Point mutations in a minibinder directed against a Sorangium RNA polymerase sigma subunit

The target was RNA polymerase subunit sigma from Sorangium.

Target sequence: MPTLARFPAEKRSDASLVAGVAAGEREAMAVIWDRYSGLVRGVLYGALGPDTSLEDLVQEVFLSLIQGAARIQDGQALRGYLATIAARQGALEIRKRKIRRWVGLSPSGELPERALERVDFEHREVLRALHRVLDRLSTRRRMAFVLRHVQGLDMLETAAALGVSESTLRRELESARELLRKAREPALQEFLSQREGLWP

Starting binder sequence: RRRRRRRRRRRRELENYRRRQSRVREYIRENSGSMSPAELAVILIINAMIAYYYWREATNDDDDSEFDRSFRRFQRRYDRRFGRRRR

The predicted pose of the binder on its target:
Amino acid sequence: MPTLARFPAEKRSDASLVAGVAAGEREAMAVIWDRYSGLVRGVLYGALGPDTSLEDLVQEVFLSLIQGAARIQDGQALRGYLATIAARQGALEIRKRKIRRWVGLSPSGELPERALERVDFEHREVLRALHRVLDRLSTRRRMAFVLRHVQGLDMLETAAALGVSESTLRRELESARELLRKAREPALQEFLSQREGLWP
Amino acid sequence: RRRRRRRRRRRRELENYRRRQSRVREYIRENSGSMSPAELAVILIINAMIAYYYWREATNDDDDSEFDRSFRRFQRRYDRRFGRRRR
């Protein structure tokens, strides 16, 4: 049946979906998830790396959207609103991880072993180096870098998601690049020399 | 029928991810001469991990993939919190 091959997502505007969610329409939320869970995952995975709890955070982002749906004045801005919620959740999680390490709850300060279980030996050192480099960035600088350079949001979108001016965002991004420029991680340099075909 | 819908959803998620990645590729091309090795490696490694994750989900024929379980769990949480509201 052609009708079953065409989901409402192709025909319903974001504004219609937000109104539906505010009215308790279950199908509207399923459509929003299909349309935007990839964006939310990209933000969270970029900020936090591989983690078995990431899907729980994805779910929390969408539950937060539902809770605030009646307050959304411009349903056309749904993509930006979700990016904002995801950025906030990612930033909160980064801070929680820093607090746990500061108070000694993480014995080594390294990546969780569950994330490393899915990676062979030769890639574990690259992931450790990545974590060390990212850990040098403040929470806001890490989120700015991820939104702008990993998820490809433009300057306006990124500034809106973080609740800062474009000039503040520019300063945060320059600071992040300077910290990364000073990073000396042989494993990352070797990764670049061995990798072909990832990017033109 | 249920299997088809899951495959279409997974393909759409991968397609949406790939669209976002074109902006990242453009950024790298425009800035490759000024990028430090650490900056480039961070961007490439995170994106490769995300791309692999979506590729794995898109080619998974299992009825119980991680993304499918996440969606079902979200639906249960939605129903618990909001399903008692007016329909």

All structures were computed, and every effect on binding was estimated from them without being tested by experiment.

1. The first variant changed N to A at position 47, in the binder's second helix, where the asparagine only grazed H149 and V150 of the target. Scoring against the target placed the variant far below its parent, the starting design, in predicted binding. No reliable bound arrangement emerged for it, and the mutation was discarded. Such faint contacts did not explain so large a loss, although the asparagine may have supported the binder's own structure.

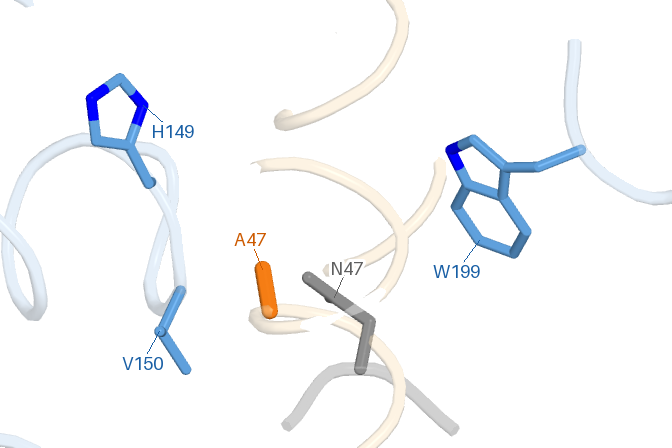
N to A at binder position 47 beside target H149, V150 and W199, with the old side chain in gray, the new one in orange and target residues in blue. Each close-up shows one of several predicted models, with close polar atoms joined by dashes; only those that persist from model to model count as bonds in the text.

2. V was changed to W at position 42 of the second helix, where the valine rested against target L130 and F145. With tryptophan introduced, the predicted affinity fell, and the parent was retained. The indole kept those partners and also reached target L134 and L180, but elsewhere binder V24 left target V150 and binder S34 lost its hydrogen bond to target R177. The ring was probably too bulky to fit this hydrophobic site without shifting the binder.

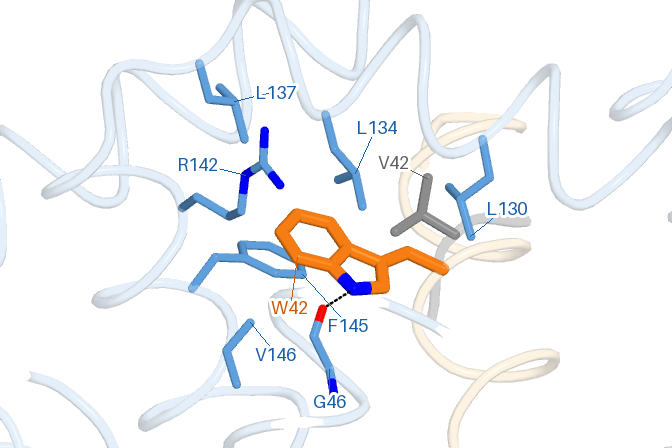
V to W at binder position 42, with target residues including L130, L134 and F145.

3. The same valine, lying against target L130 and F145, was next mutated from V to N. This variant was predicted to bind far less strongly than the parent and was dropped. It could not be placed on the target with any certainty. Asparagine is close to valine in size, but burying an amide without hydrogen-bonding partners is costly. Together with the tryptophan result, this suggested that position 42 needed a side chain both nonpolar and compact.

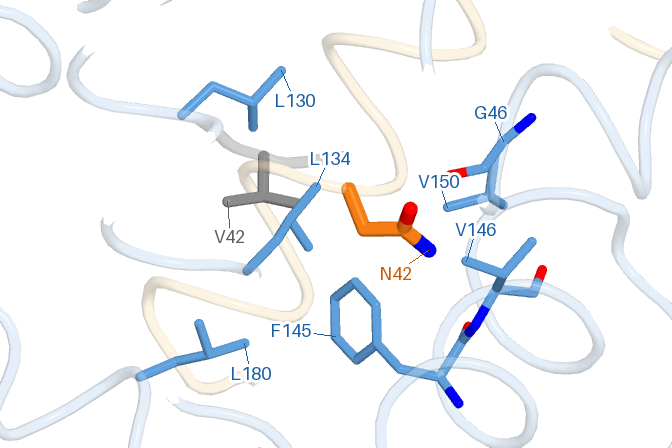
V to N at binder position 42, with the variant laid onto the parent's pose near target L130, F145 and L180.

4. R was changed to D at position 1, the binder's N terminus, which had no stable contact with the target. When evaluated, the mutation neither helped nor hurt predicted binding, and it was not kept. The aspartate also found no partner, which probably explained why even a reversal of charge was tolerated.

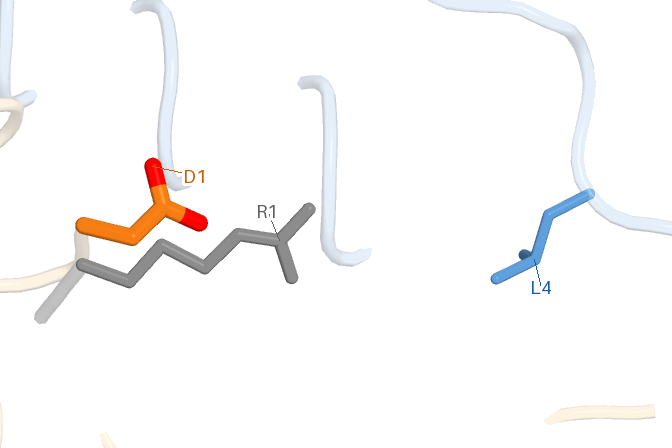
R to D at binder position 1, with target L4.

5. R was changed to H at position 9 of the first helix, where the arginine lay against target D34 and formed a salt bridge with it. Following this mutation, the target was expected to be bound about as well as by the parent, which stayed unchanged. The histidine still touched D34 and made a hydrogen bond to it, so one polar interaction may have substituted for another.

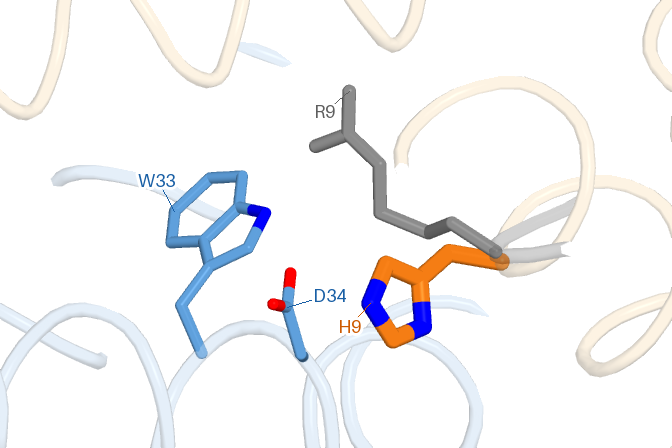
R to H at binder position 9, beside target W33 and D34.

6. S was changed to R at position 70 of the third helix, where the serine sat against target E55 and hydrogen-bonded to both E55 and Q59. The prediction placed this variant far below the parent, and it was rejected. The arginine formed a salt bridge with E55, but gave up the serine's hydrogen bonds and brought its positive charge close to target R41. Binder E13 also lost its links to target S37 and R41. Crowding and repulsion probably outweighed the new ion pair at a site that suited a small hydroxyl group.

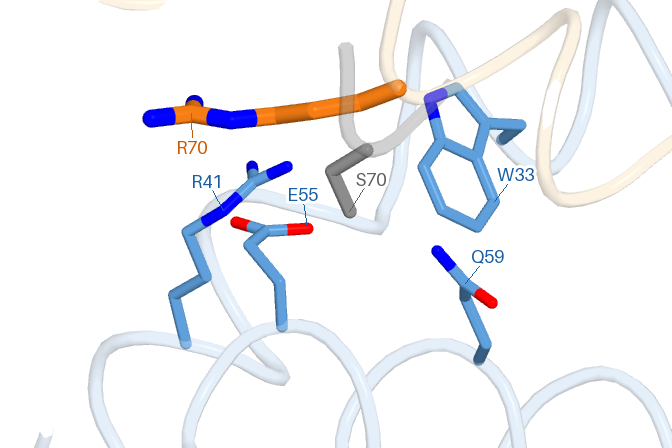
S to R at binder position 70, among target W33, R41, E55 and Q59.

7. R was changed to V at position 86, in the binder's C-terminal tail, where the arginine merely brushed target A23 and G24. With valine in place, the computed affinity held about steady, and the parent was kept. The valine made no lasting contact, suggesting that the arginine's glancing approach had contributed little.

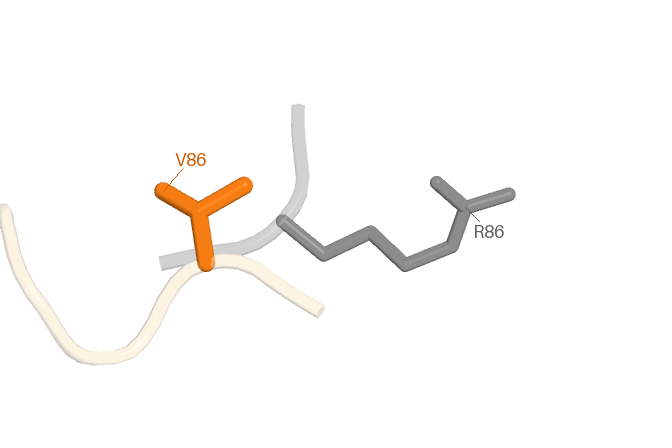
R to V at binder position 86, with no target residue close enough to be drawn.

8. R was changed to K at position 8 of the first helix, a site with no consistent target partner. The variant was predicted to bind about as strongly as the parent and was not adopted. The lysine likewise did not engage the target, so this exchange of one positive side chain for another probably changed little at the interface.

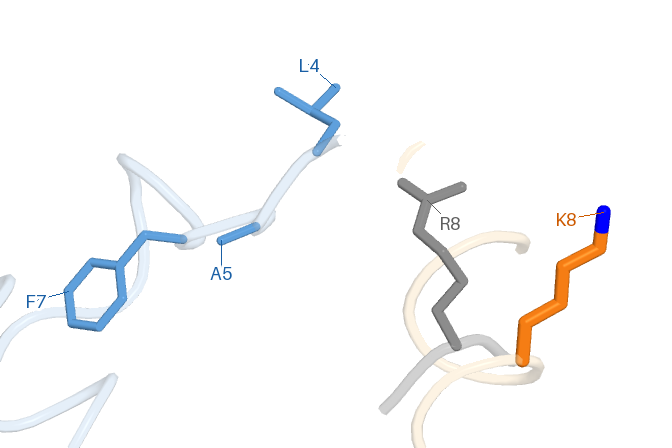
R to K at binder position 8, with target L4, A5 and F7.

9. Y was changed to L at position 78 of the third helix, where the ring lay against target R26, M29 and I66. In the evaluation, leucine neither improved nor impaired modeled binding, and tyrosine was retained. The leucine kept I66 and met target L63 in place of R26 and M29. This largely hydrophobic patch appeared to accept an aliphatic side chain as readily as an aromatic one.

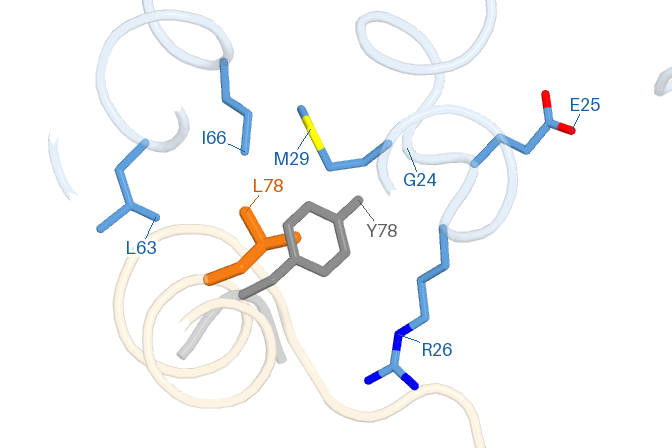
Y to L at binder position 78, with target residues including R26, M29, L63 and I66.

10. R was changed to G at position 86, again replacing the tail arginine that skimmed target A23 and G24. After this mutation, the target was predicted to be bound about as well as by the parent, which remained in place. The glycine had no persistent target contact. As with valine, the result implied that this side chain mattered little.

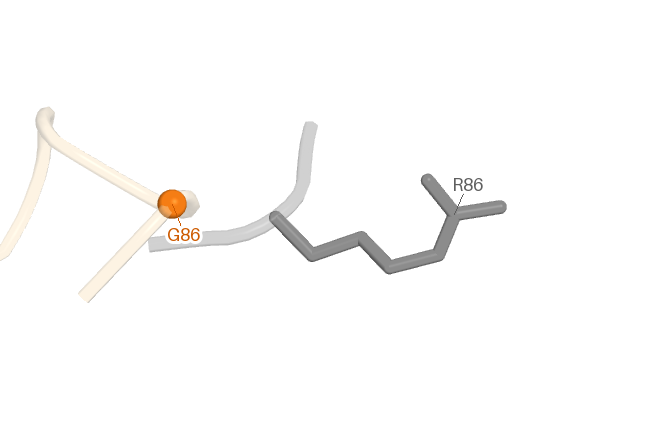
R to G at binder position 86, with the parent laid onto the variant's pose and no target residue near enough to be drawn.

11. Y was changed to D at position 54 of the second helix, where the tyrosine leaned on target R41 and hydrogen-bonded to the backbone of target G38. Scoring put the variant below the parent in predicted binding, and it was set aside. The aspartate made no stable contact, and binder E13 again lost its bonds to target S37 and R41. Although its charge might have suited R41, aspartate was probably too short to replace the ring's surface or the reach of its hydroxyl.

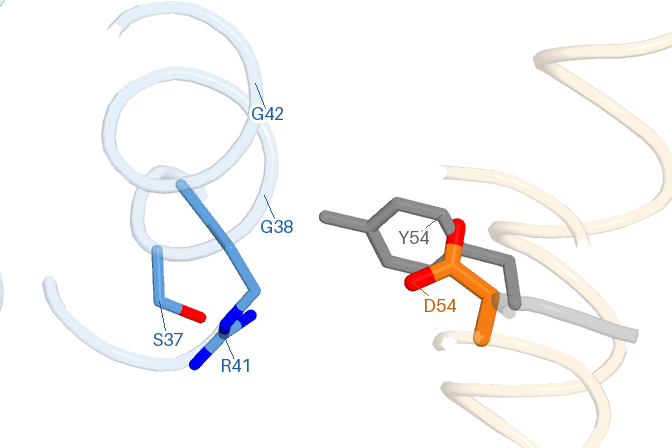
Y to D at binder position 54, beside target S37, G38, R41 and G42.

12. E was changed to F at position 39 of the second helix, where the glutamate touched target F145, R177 and L180 and formed a salt bridge with R177. With phenylalanine introduced, the predicted affinity rose, and this variant became the parent. The ring kept the same neighbors and added target H149, although the salt bridge and the hydrogen bond from binder S34 to R177 disappeared. An aromatic ring probably suited the nonpolar surroundings of F145 and L180 better than a carboxylate, which is costly to remove from water even when paired.

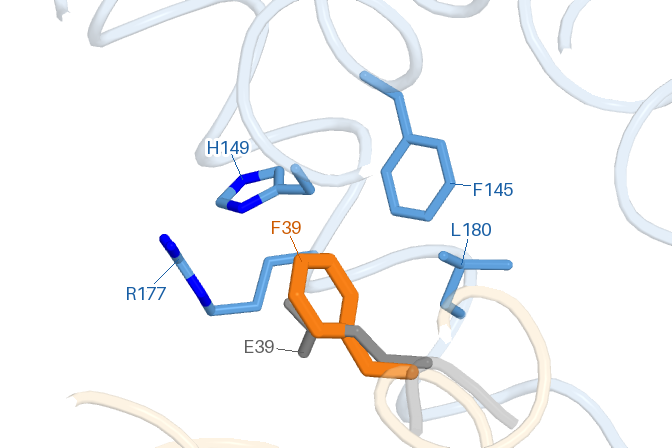
E to F at binder position 39, among target F145, H149, R177 and L180.

13. In the parent now carrying F39, F was changed to Y at position 71 of the third helix, where the ring rested on target A30 and W33. The variant was expected to bind about as strongly as that parent and was not carried forward. Tyrosine met the same residues and formed no hydrogen bond to the target, so the shared ring seemed to supply the useful contact.

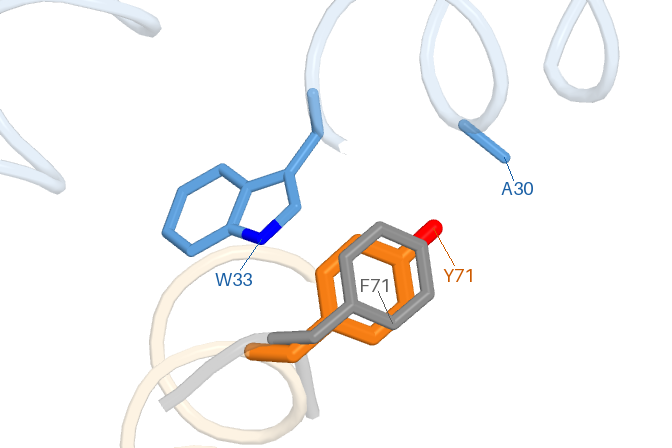
F to Y at binder position 71, beside target A30 and W33.

14. E was changed to F at position 13 of the first helix. The glutamate hydrogen-bonded to target W33 and S37 and formed a salt bridge with target R41, while lying near the like charge of target D34. On evaluation, the mutation hurt predicted binding, and it was discarded. The phenylalanine found no steady partner, and nearby binder residues R9 and N16 lost polar interactions with D34. Any relief of repulsion was apparently outweighed by the loss of bonds that a nonpolar ring could not make.

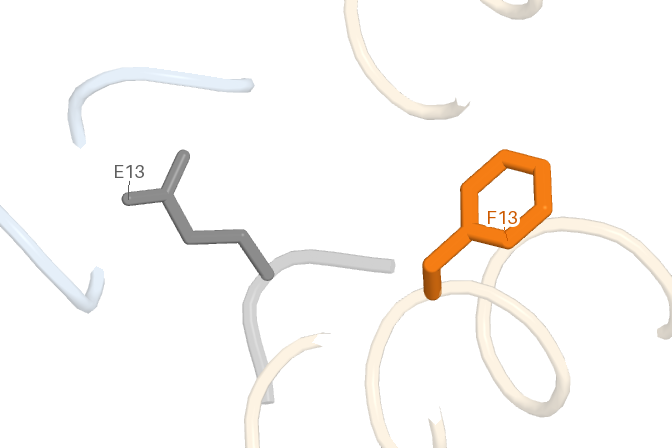
E to F at binder position 13, with the parent laid onto the variant's pose and no target residue close enough to be drawn.

15. A was changed to E at position 48 of the second helix, where the alanine had no regular contact with the target. Following this mutation, the target was predicted to be bound better than by the parent, and the mutation was kept. The glutamate lay against target H123, hydrogen-bonded to it and formed a salt bridge with target R195. Its length and negative charge probably recruited partners beyond alanine's reach, more than offsetting the salt bridges lost between binder R9 and target D34 and between binder R12 and target E10.

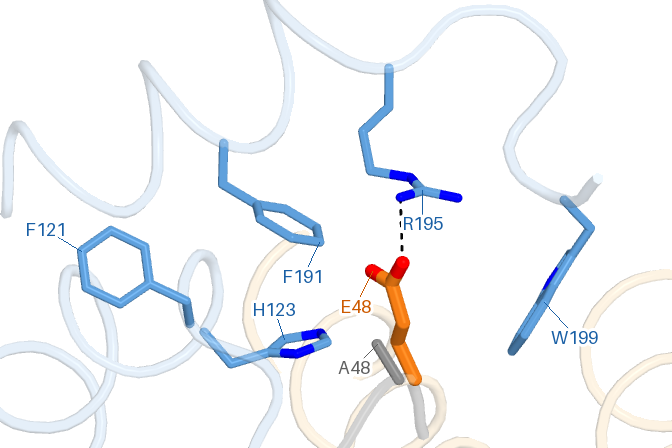
A to E at binder position 48, with target residues including H123, F191 and R195.

The best design overall combined E to F at position 39 with A to E at position 48. It was predicted to bind far better than the starting design, and its interface was modeled with confidence.

Final binder sequence: RRRRRRRRRRRRELENYRRRQSRVREYIRENSGSMSPAFLAVILIINEMIAYYYWREATNDDDDSEFDRSFRRFQRRYDRRFGRRRR

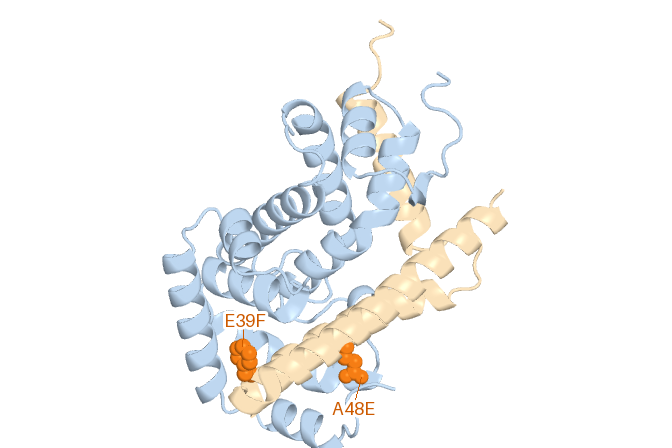
The whole final complex, with the target in pale blue, the binder in pale orange and the side chains that differ from the start as orange spheres.

Taken together, the predictions favored a binder whose second helix presented a hydrophobic face to the target surface around L130, F145 and L180, with an aromatic ring at position 39 and a compact nonpolar residue at 42. Further along that helix, they favored asparagine at 47 for reasons that remained unclear, glutamate at 48 to meet target H123 and R195, and tyrosine at 54 to reach the backbone of target G38. On the third helix, they preferred a small hydrogen-bonding serine at 70, opposite target E55 and Q59, while accepting F or Y at 71 and Y or L at 78. Binder I43, I45, I46, M49 and F74 also lay against hydrophobic target residues, although no variant tested their importance.

The predictions disfavored a bulky or polar residue at 42, alanine at 47, a short acid at 54 and a long positive side chain at 70. They also disfavored phenylalanine in place of glutamate at 13, even though that glutamate had no steady target contact in the final model. The mutations tried at the peripheral binder positions 1, 8, 9 and 86 made little predicted difference.